# Substitutions in a minibinder against a Microbacterium ATP-dependent endonuclease

The target was an ATP-dependent endonuclease from Microbacterium.

Target sequence: MSRTVILVEGESDRAALQAAAVTLRRPLSAEIAVMYGITNLLRHLEEHAADRIVVLYDAPEHHRVERALAHSSAQPSALFACERDLEEELIRAAGADRVLDVIEAEGDLPAWRALRGQPFHREYPVEEVLHRFMGSIGGRKLRYASALVAILRPDELPRPLVEVIQAASESR

Starting binder sequence: DRAVENQLRILVSGLLNLAQALEQGQRGNAEEILEAIAQKAKIYFEETGESPEAFVERISELIREKLSQ

Predicted structure:
Amino acid sequence: MSRTVILVEGESDRAALQAAAVTLRRPLSAEIAVMYGITNLLRHLEEHAADRIVVLYDAPEHHRVERALAHSSAQPSALFACERDLEEELIRAAGADRVLDVIEAEGDLPAWRALRGQPFHREYPVEEVLHRFMGSIGGRKLRYASALVAILRPDELPRPLVEVIQAASESR
Amino acid sequence: DRAVENQLRILVSGLLNLAQALEQGQRGNAEEILEAIAQKAKIYFEETGESPEAFVERISELIREKLSQ
Repeated sequence: MSRTVILVEGESDRAALQAAAVTLRRPLSAEIAVMYGITNLLRHLEEHAADRIVVLYDAPEHHRVERALAHSSAQPSALFACERDLEEELIRAAGADRVLDVIEAEGDLPAWRALRGQPFHREYPVEEVLHRFMGSIGGRKLRYASALVAILRPDELPRPLVEVIQAASESR
Repeated sequence: DRAVENQLRILVSGLLNLAQALEQGQRGNAEEILEAIAQKAKIYFEETGESPEAFVERISELIREKLSQ
């Protein structure tokens, strides 16, 4: 019996999937392997060649994914993509107001105000500055991945996360 | 208060994630989740001044709601 592995780019993807599985009440028995970058996809496909593989990636990286698949005999059984990245998916799912509420809940309002007040950022839509905020300090993507999923209802979860969990839960 | 409610929801999600990680033998991940929970709980108590008894009641209610979904 082959095991199922979910390949993700970063720790924030793993955290979001784990939190989403809780919200959906779908325990993940699948291992979530963090590749630490899409450029490592080929190596991970080969490492897990005996496993049933599900991949979560970012759509702008599609060319790199296709290249890795062309060079690998191990093929994923399913692939799902965030339209831009996980952070954008979560910001869009929660809406800016609820993302700001989570920033307050995490104790980060002063840091947010400092970033938003910078002249360069004043001309951007709030969602774009929120996206920058989550990527601007190490560890923030990870914290906010879990926190944003935690305040979403099951029907609000980003579709790529739901699809990965559903695909990983399927018996063959 | 919306911020306080969000803090509780985040704590509950963290506790359930921790339980899942432990059940699946993911010790490194469980340790990271535990550290995050501890930090968030510290902020919660500093901001609310809530008694331990009231906290336990609120968290328990939210966990029961999650488990009944």

However plausible, the structures and binding effects described here were all computed rather than measured.

1. The bottom line on p.Gln69Leu was essentially unchanged predicted binding. The binder's last residue went from polar to hydrophobic, but neither version could be placed reliably on the target. The starting design remained the running best.

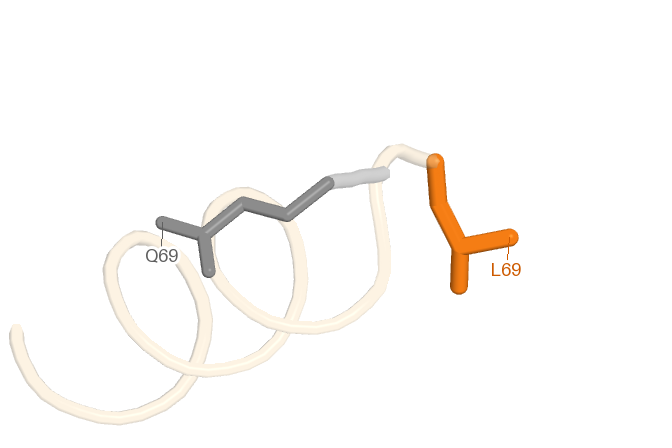
Binder p.Gln69Leu, with the old binder laid onto the new pose, in close-up colours of gray (old side chain), orange (new) and blue (target residues, none near enough here). Here and below, any dashes link polar atoms that lie close in one sampled model; some don't hold up in repeat predictions, and the text doesn't count them.

2. What p.Ser13Ala/p.Gln20Leu did to predicted binding was weaken it. Both substitutions removed polar groups from the binder's first helix. The binding mode stayed unresolved, neither could be singled out, and both were dropped.

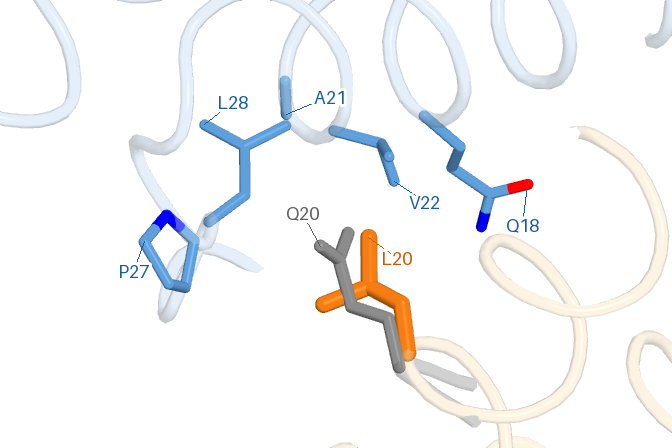
Binder p.Gln20Leu with target Gln18, Ala21, Val22, Pro27 and Leu28.

3. In silico, the p.Gln69Ile variant's affinity was on par with the running best. Like leucine, isoleucine at the binder's C-terminus gave no dependable pose, and it was not kept.

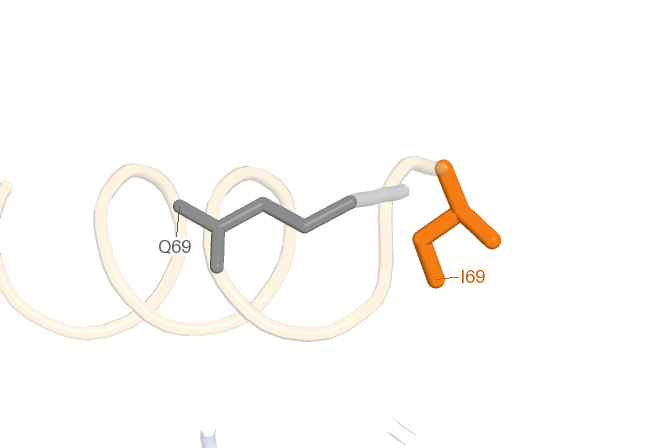
Binder p.Gln69Ile, with the old binder laid onto the new pose and no target residue in range.

4. The annotation for p.Ile10Glu was affinity-reducing, as modelled, and isoleucine stayed. An acid in the binder's first helix may have spoiled a useful hydrophobic surface, although no trustworthy contacts were available to confirm this.

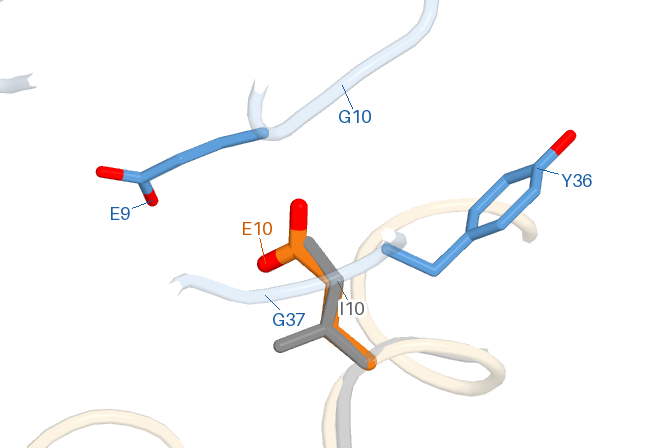
Binder p.Ile10Glu with target Glu9, Gly10, Tyr36 and Gly37, the old binder laid onto the new pose.

5. Relative to the running best, p.Ser68Ala was predicted to bind about the same. Removing a hydroxyl at the end of the binder's third helix left the pose uncertain, and the substitution was set aside.

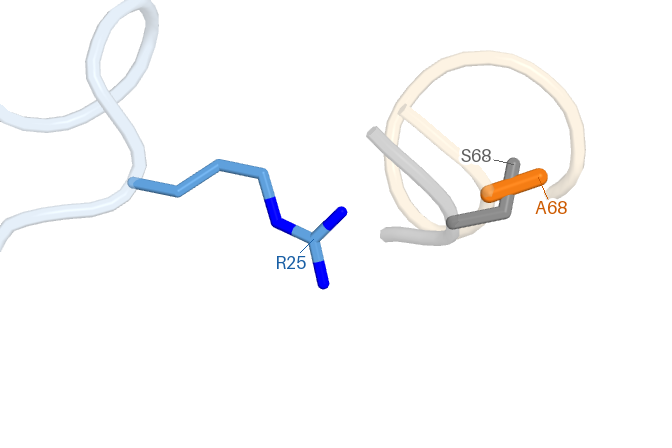
Binder p.Ser68Ala with target Arg25.

6. For p.Leu16Arg/p.Lys40Leu, the bottom line was poorer predicted binding. The binder's first helix gained a positive charge and its second lost one. No reliable complex explained the decline, and neither substitution was retained.

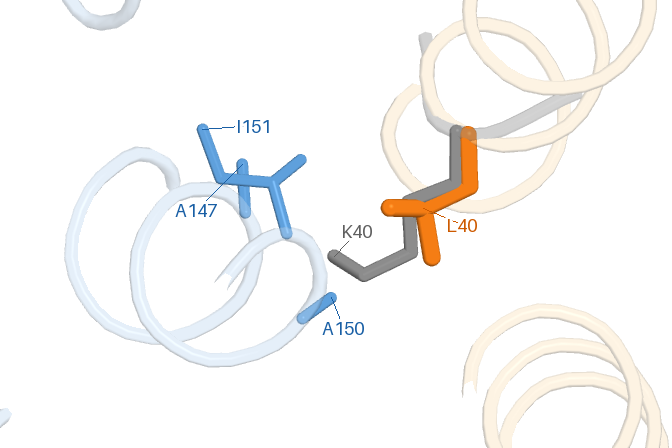
Binder p.Lys40Leu with target Ala147, Ala150 and Ile151, the old binder laid onto the new pose.

7. The effect of p.Ser13Asp/p.Lys66Leu was to weaken computed binding. An acid added to the first helix and a base removed from the third made the binder more negative. With its placement still unknown, the cause remained open, and the pair was discarded.

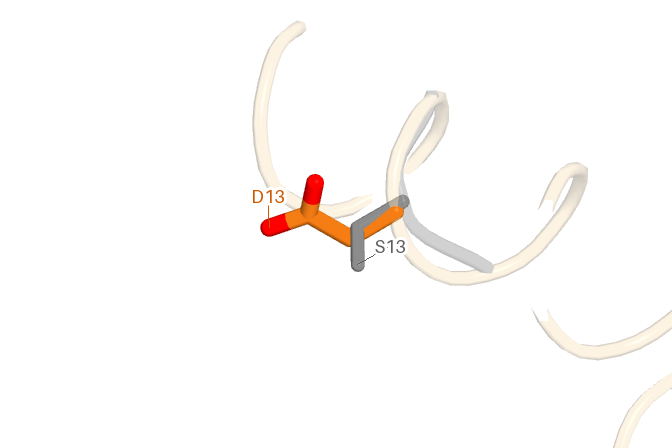
Binder p.Ser13Asp, with the old binder laid onto the new pose and no target residue nearby.

8. In silico, the p.Leu16Arg variant's affinity declined relative to the running best. This isolated one substitution from step 6 and showed it to be unfavorable alone. The binder's first helix presumably needed a nonpolar side chain here, though no firm pose showed why, and leucine was retained.

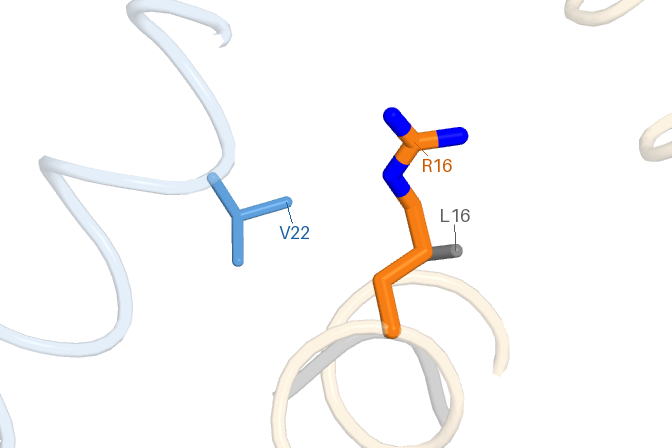
Binder p.Leu16Arg with target Val22.

9. The pair p.Ala3Tyr/p.Ile43Met was annotated as affinity-reducing in the predictions. It put a bulky ring early in the binder's first helix and a more flexible side chain in its second. No interpretable contacts emerged, and both substitutions were dropped.

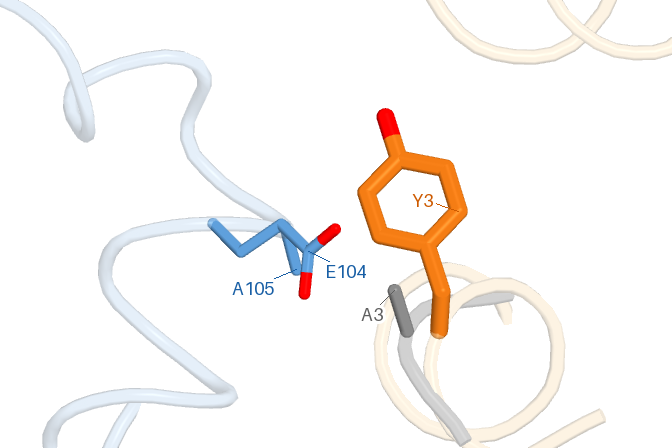
Binder p.Ala3Tyr with target Glu104 and Ala105.

10. Relative to the running best, p.Arg2Lys/p.Glu32Gln was expected to bind worse. One substitution preserved a positive charge in the binder's first helix, while the other neutralized an acid in its second. The orientation remained undetermined, and the pair was rejected.

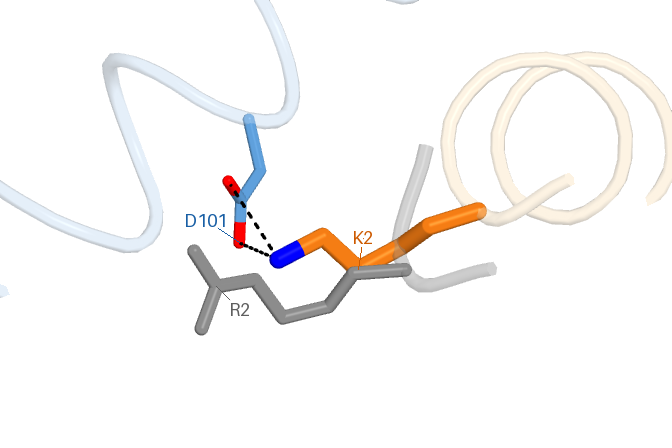
Binder p.Arg2Lys with target Asp101.

11. The bottom line on p.Asn17His was little change in modelled binding. Exchanging an amide for an imidazole ring in the binder's first helix did not settle the pose, and the starting design stood.

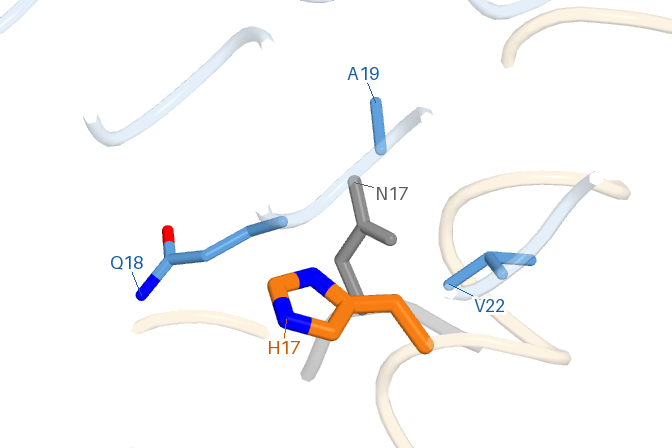
Binder p.Asn17His with target Gln18, Ala19 and Val22.

12. What p.Gln7Met/p.Ser13His did to predicted binding was strengthen it greatly. A well-defined complex appeared for the first time, with both new residues of the binder's first helix at the interface. Met7 rested against target Ala105. His13 lay against target Ala19, Val22 and Ala150, and hydrogen-bonded to target Thr23 and the backbone of Ala19.

Histidine plausibly suited this site because its ring could cover small nonpolar residues while its nitrogens met polar partners, a combination unavailable to serine, alanine or aspartate. Methionine offered a flexible hydrophobic contact in place of an amide. Their separate contributions were not tested, and together they became the running best.

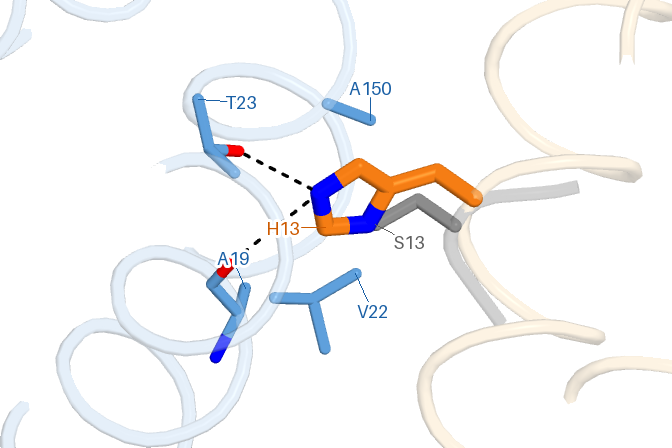
Binder p.Ser13His with target Ala19, Val22, Thr23 and Ala150.

13. In silico, the p.Ala3Val variant's affinity improved over the running best. Near the start of the binder's first helix, alanine had touched target Glu104, whereas valine also reached Ala105. Binder Gln20 additionally came to lie against target Val22 and hydrogen-bond to the backbone of Gln18. A modest increase in nonpolar bulk seemed to seat the helix better, and valine was carried forward.

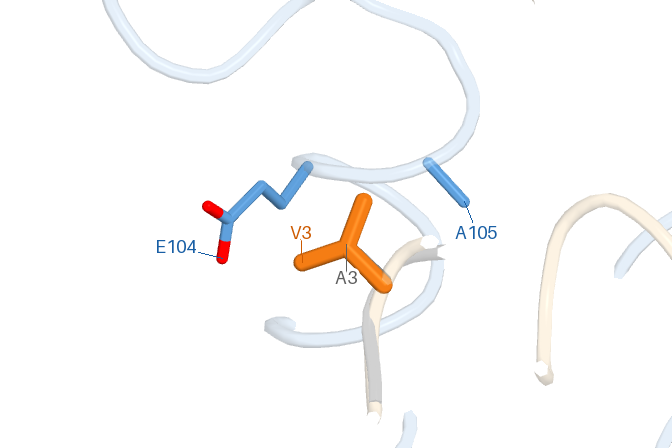
Binder p.Ala3Val with target Glu104 and Ala105.

14. The computed annotation for p.Glu47Tyr was affinity-enhancing. The glutamate, in the binder's second helix, had no persistent target partner, and tyrosine only grazed target Glu104. Elsewhere, binder Arg9 gained contact with target Ile151. So light a touch hardly explained the gain, although removing a negative charge near an acidic stretch of the target may have helped. Tyrosine joined the running best.

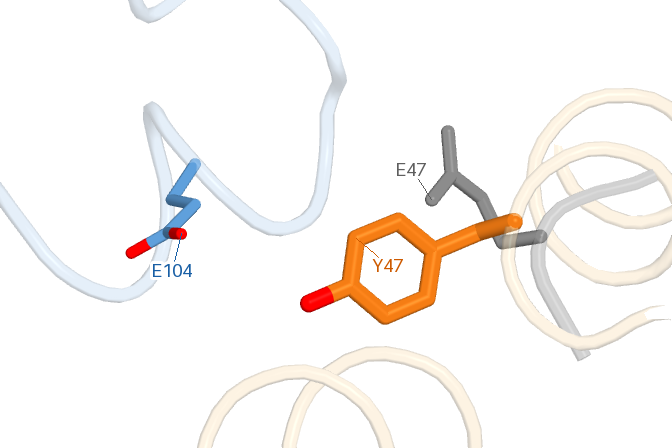
Binder p.Glu47Tyr with target Glu104.

15. Relative to the running best, p.Arg2Val/p.Lys40Asn was predicted to bind far worse. Binder Arg2 had lain against target Asp101 and formed a salt bridge with it, while binder Lys40 had bridged to target Glu106. With both charges gone, the complex no longer had a dependable pose. These ion pairs probably helped hold the first two helices against the target's acidic stretch, though the loss could not be apportioned between them. The substitutions were discarded.

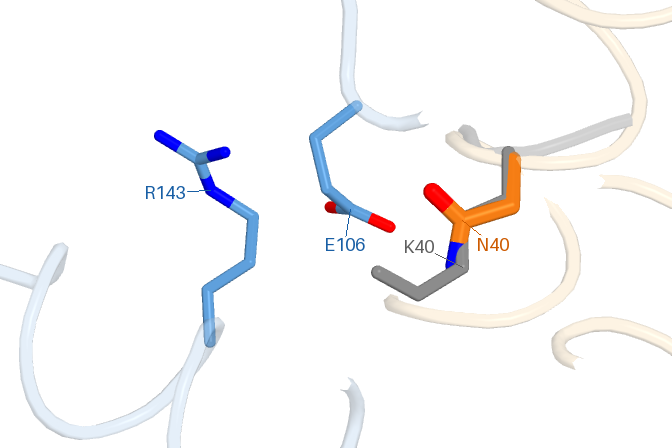
Binder p.Lys40Asn with target Glu106 and Arg143, the variant laid onto the earlier design's pose.

16. For p.Asn17Gln, the bottom line was poorer modelled binding. Asparagine in the binder's first helix had contacted target Val22, and the longer glutamine reached Ala19 as well. The added contact did not account for the decline; possibly the longer side chain fitted less comfortably between the helices. Asparagine stayed.

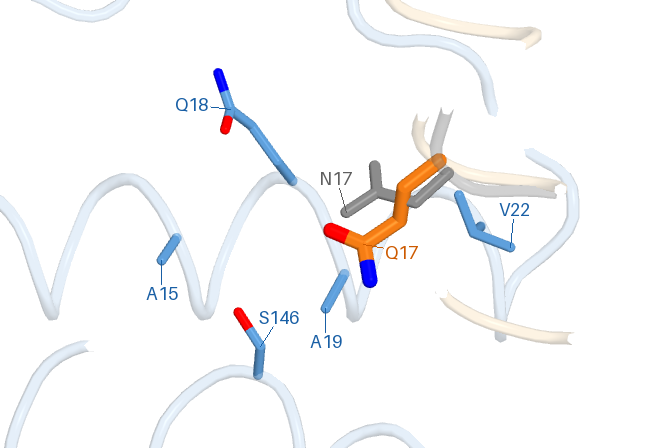
Binder p.Asn17Gln with target Ala15, Gln18, Ala19, Val22 and Ser146.

17. The effect of p.Gln20Phe/p.Lys40Arg was to strengthen predicted binding. In the binder's first helix, Phe20 gave up glutamine's hydrogen bond to the backbone of target Gln18, but kept contact with Val22 and extended it to Ala21 and Pro27, a nonpolar patch suited to an aromatic ring. In the second helix, Arg40 preserved the salt bridge to target Glu106 and also leaned against that residue. It added hydrogen bonds to target Ser146 and the backbone of Arg143, as its broad guanidinium group would allow.

Binder Glu32 meanwhile gained a salt bridge to target Arg14 and contact with Leu142, while approaching the like-charged Glu11. Neither substitution could be credited alone, and both were carried forward.

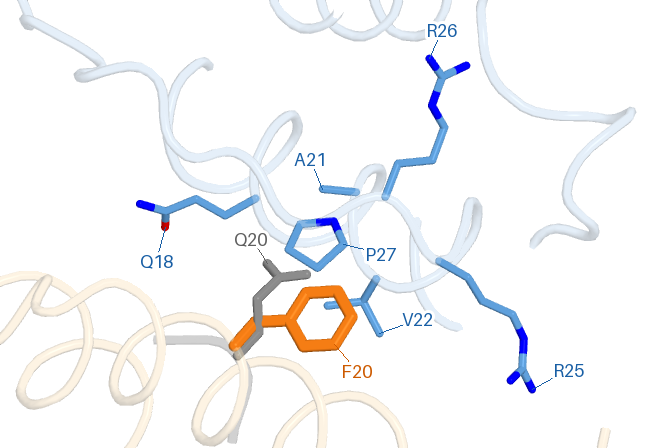
Binder p.Gln20Phe with target Gln18, Ala21, Val22, Arg25, Arg26 and Pro27.

18. In silico, the p.Asn6Thr/p.Asn29Tyr variant's affinity was on par with the running best. In the binder's first helix, Asn6 had only brushed target Asp101, Ala105 and Ile151, whereas threonine sat firmly against Asp101, Val102 and Ala105. In the second, Tyr29 kept asparagine's contact with target Gln18 and added a hydrogen bond to it.

Other gains included a hydrogen bond from binder Tyr47 to target Glu104, but binder Leu16 lost target Val22 and binder Phe20 lost target Ala21. Gains and losses may have cancelled, and the pair was not adopted.

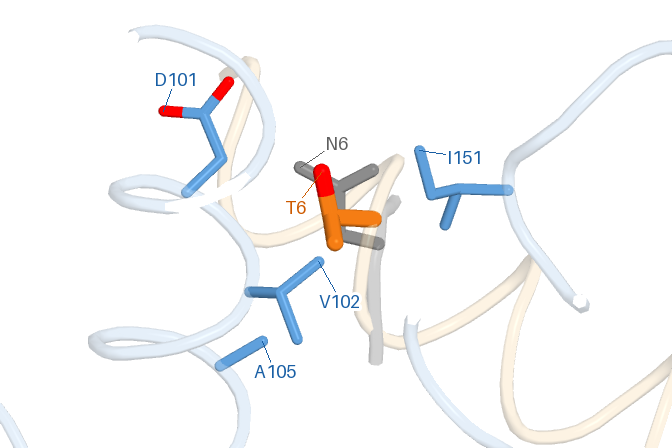
Binder p.Asn6Thr with target Asp101, Val102, Ala105 and Ile151.

The best design overall was that of step 17, carrying p.Ala3Val/p.Gln7Met/p.Ser13His/p.Gln20Phe/p.Lys40Arg/p.Glu47Tyr. It had a well-defined modelled interface and was predicted to bind far better than the starting design.

Final binder sequence: DRVVENMLRILVHGLLNLAFALEQGQRGNAEEILEAIAQRAKIYFEYTGESPEAFVERISELIREKLSQ

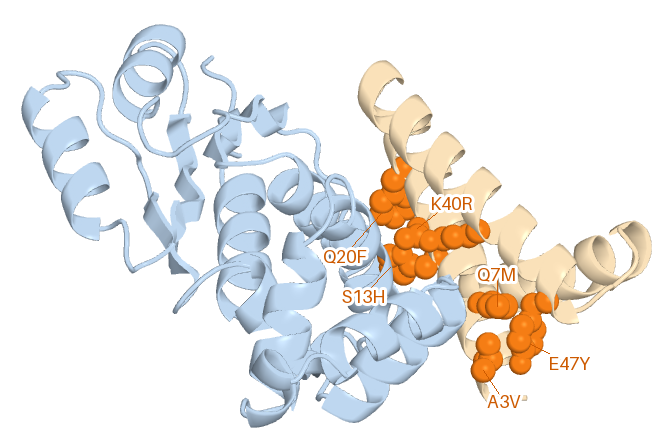
The final complex, with the target pale blue, the binder pale orange and the side chains that differ from the start as orange spheres.

The predictions favored a largely nonpolar first helix in the binder: Val3 against target Glu104, Met7 against Ala105, Ile10 against Ala147, Ala150 and Ile151, and Leu16 and Phe20 around Val22. Within this face, they favored a ring able to hydrogen-bond at binder position 13, beside target Ala19 and Thr23, and asparagine over glutamine at binder position 17.

Around it, the favored design matched the target's charges, with binder Arg2 at Asp101, Arg40 at Glu106 and Glu32 at Arg14. Tyrosine was preferred to glutamate at binder position 47, despite making no lasting contact. Binder Gln26, Lys66 and Gln69 hydrogen-bonded to the target loop bearing Arg25 and Leu28, although their importance was not established.

The predictions argued against glutamate at binder position 10 and arginine at 16, each tested before a pose had emerged, and most strongly against removing the positive charges at 2 and 40 together. Extra contacts alone did not guarantee better predicted binding.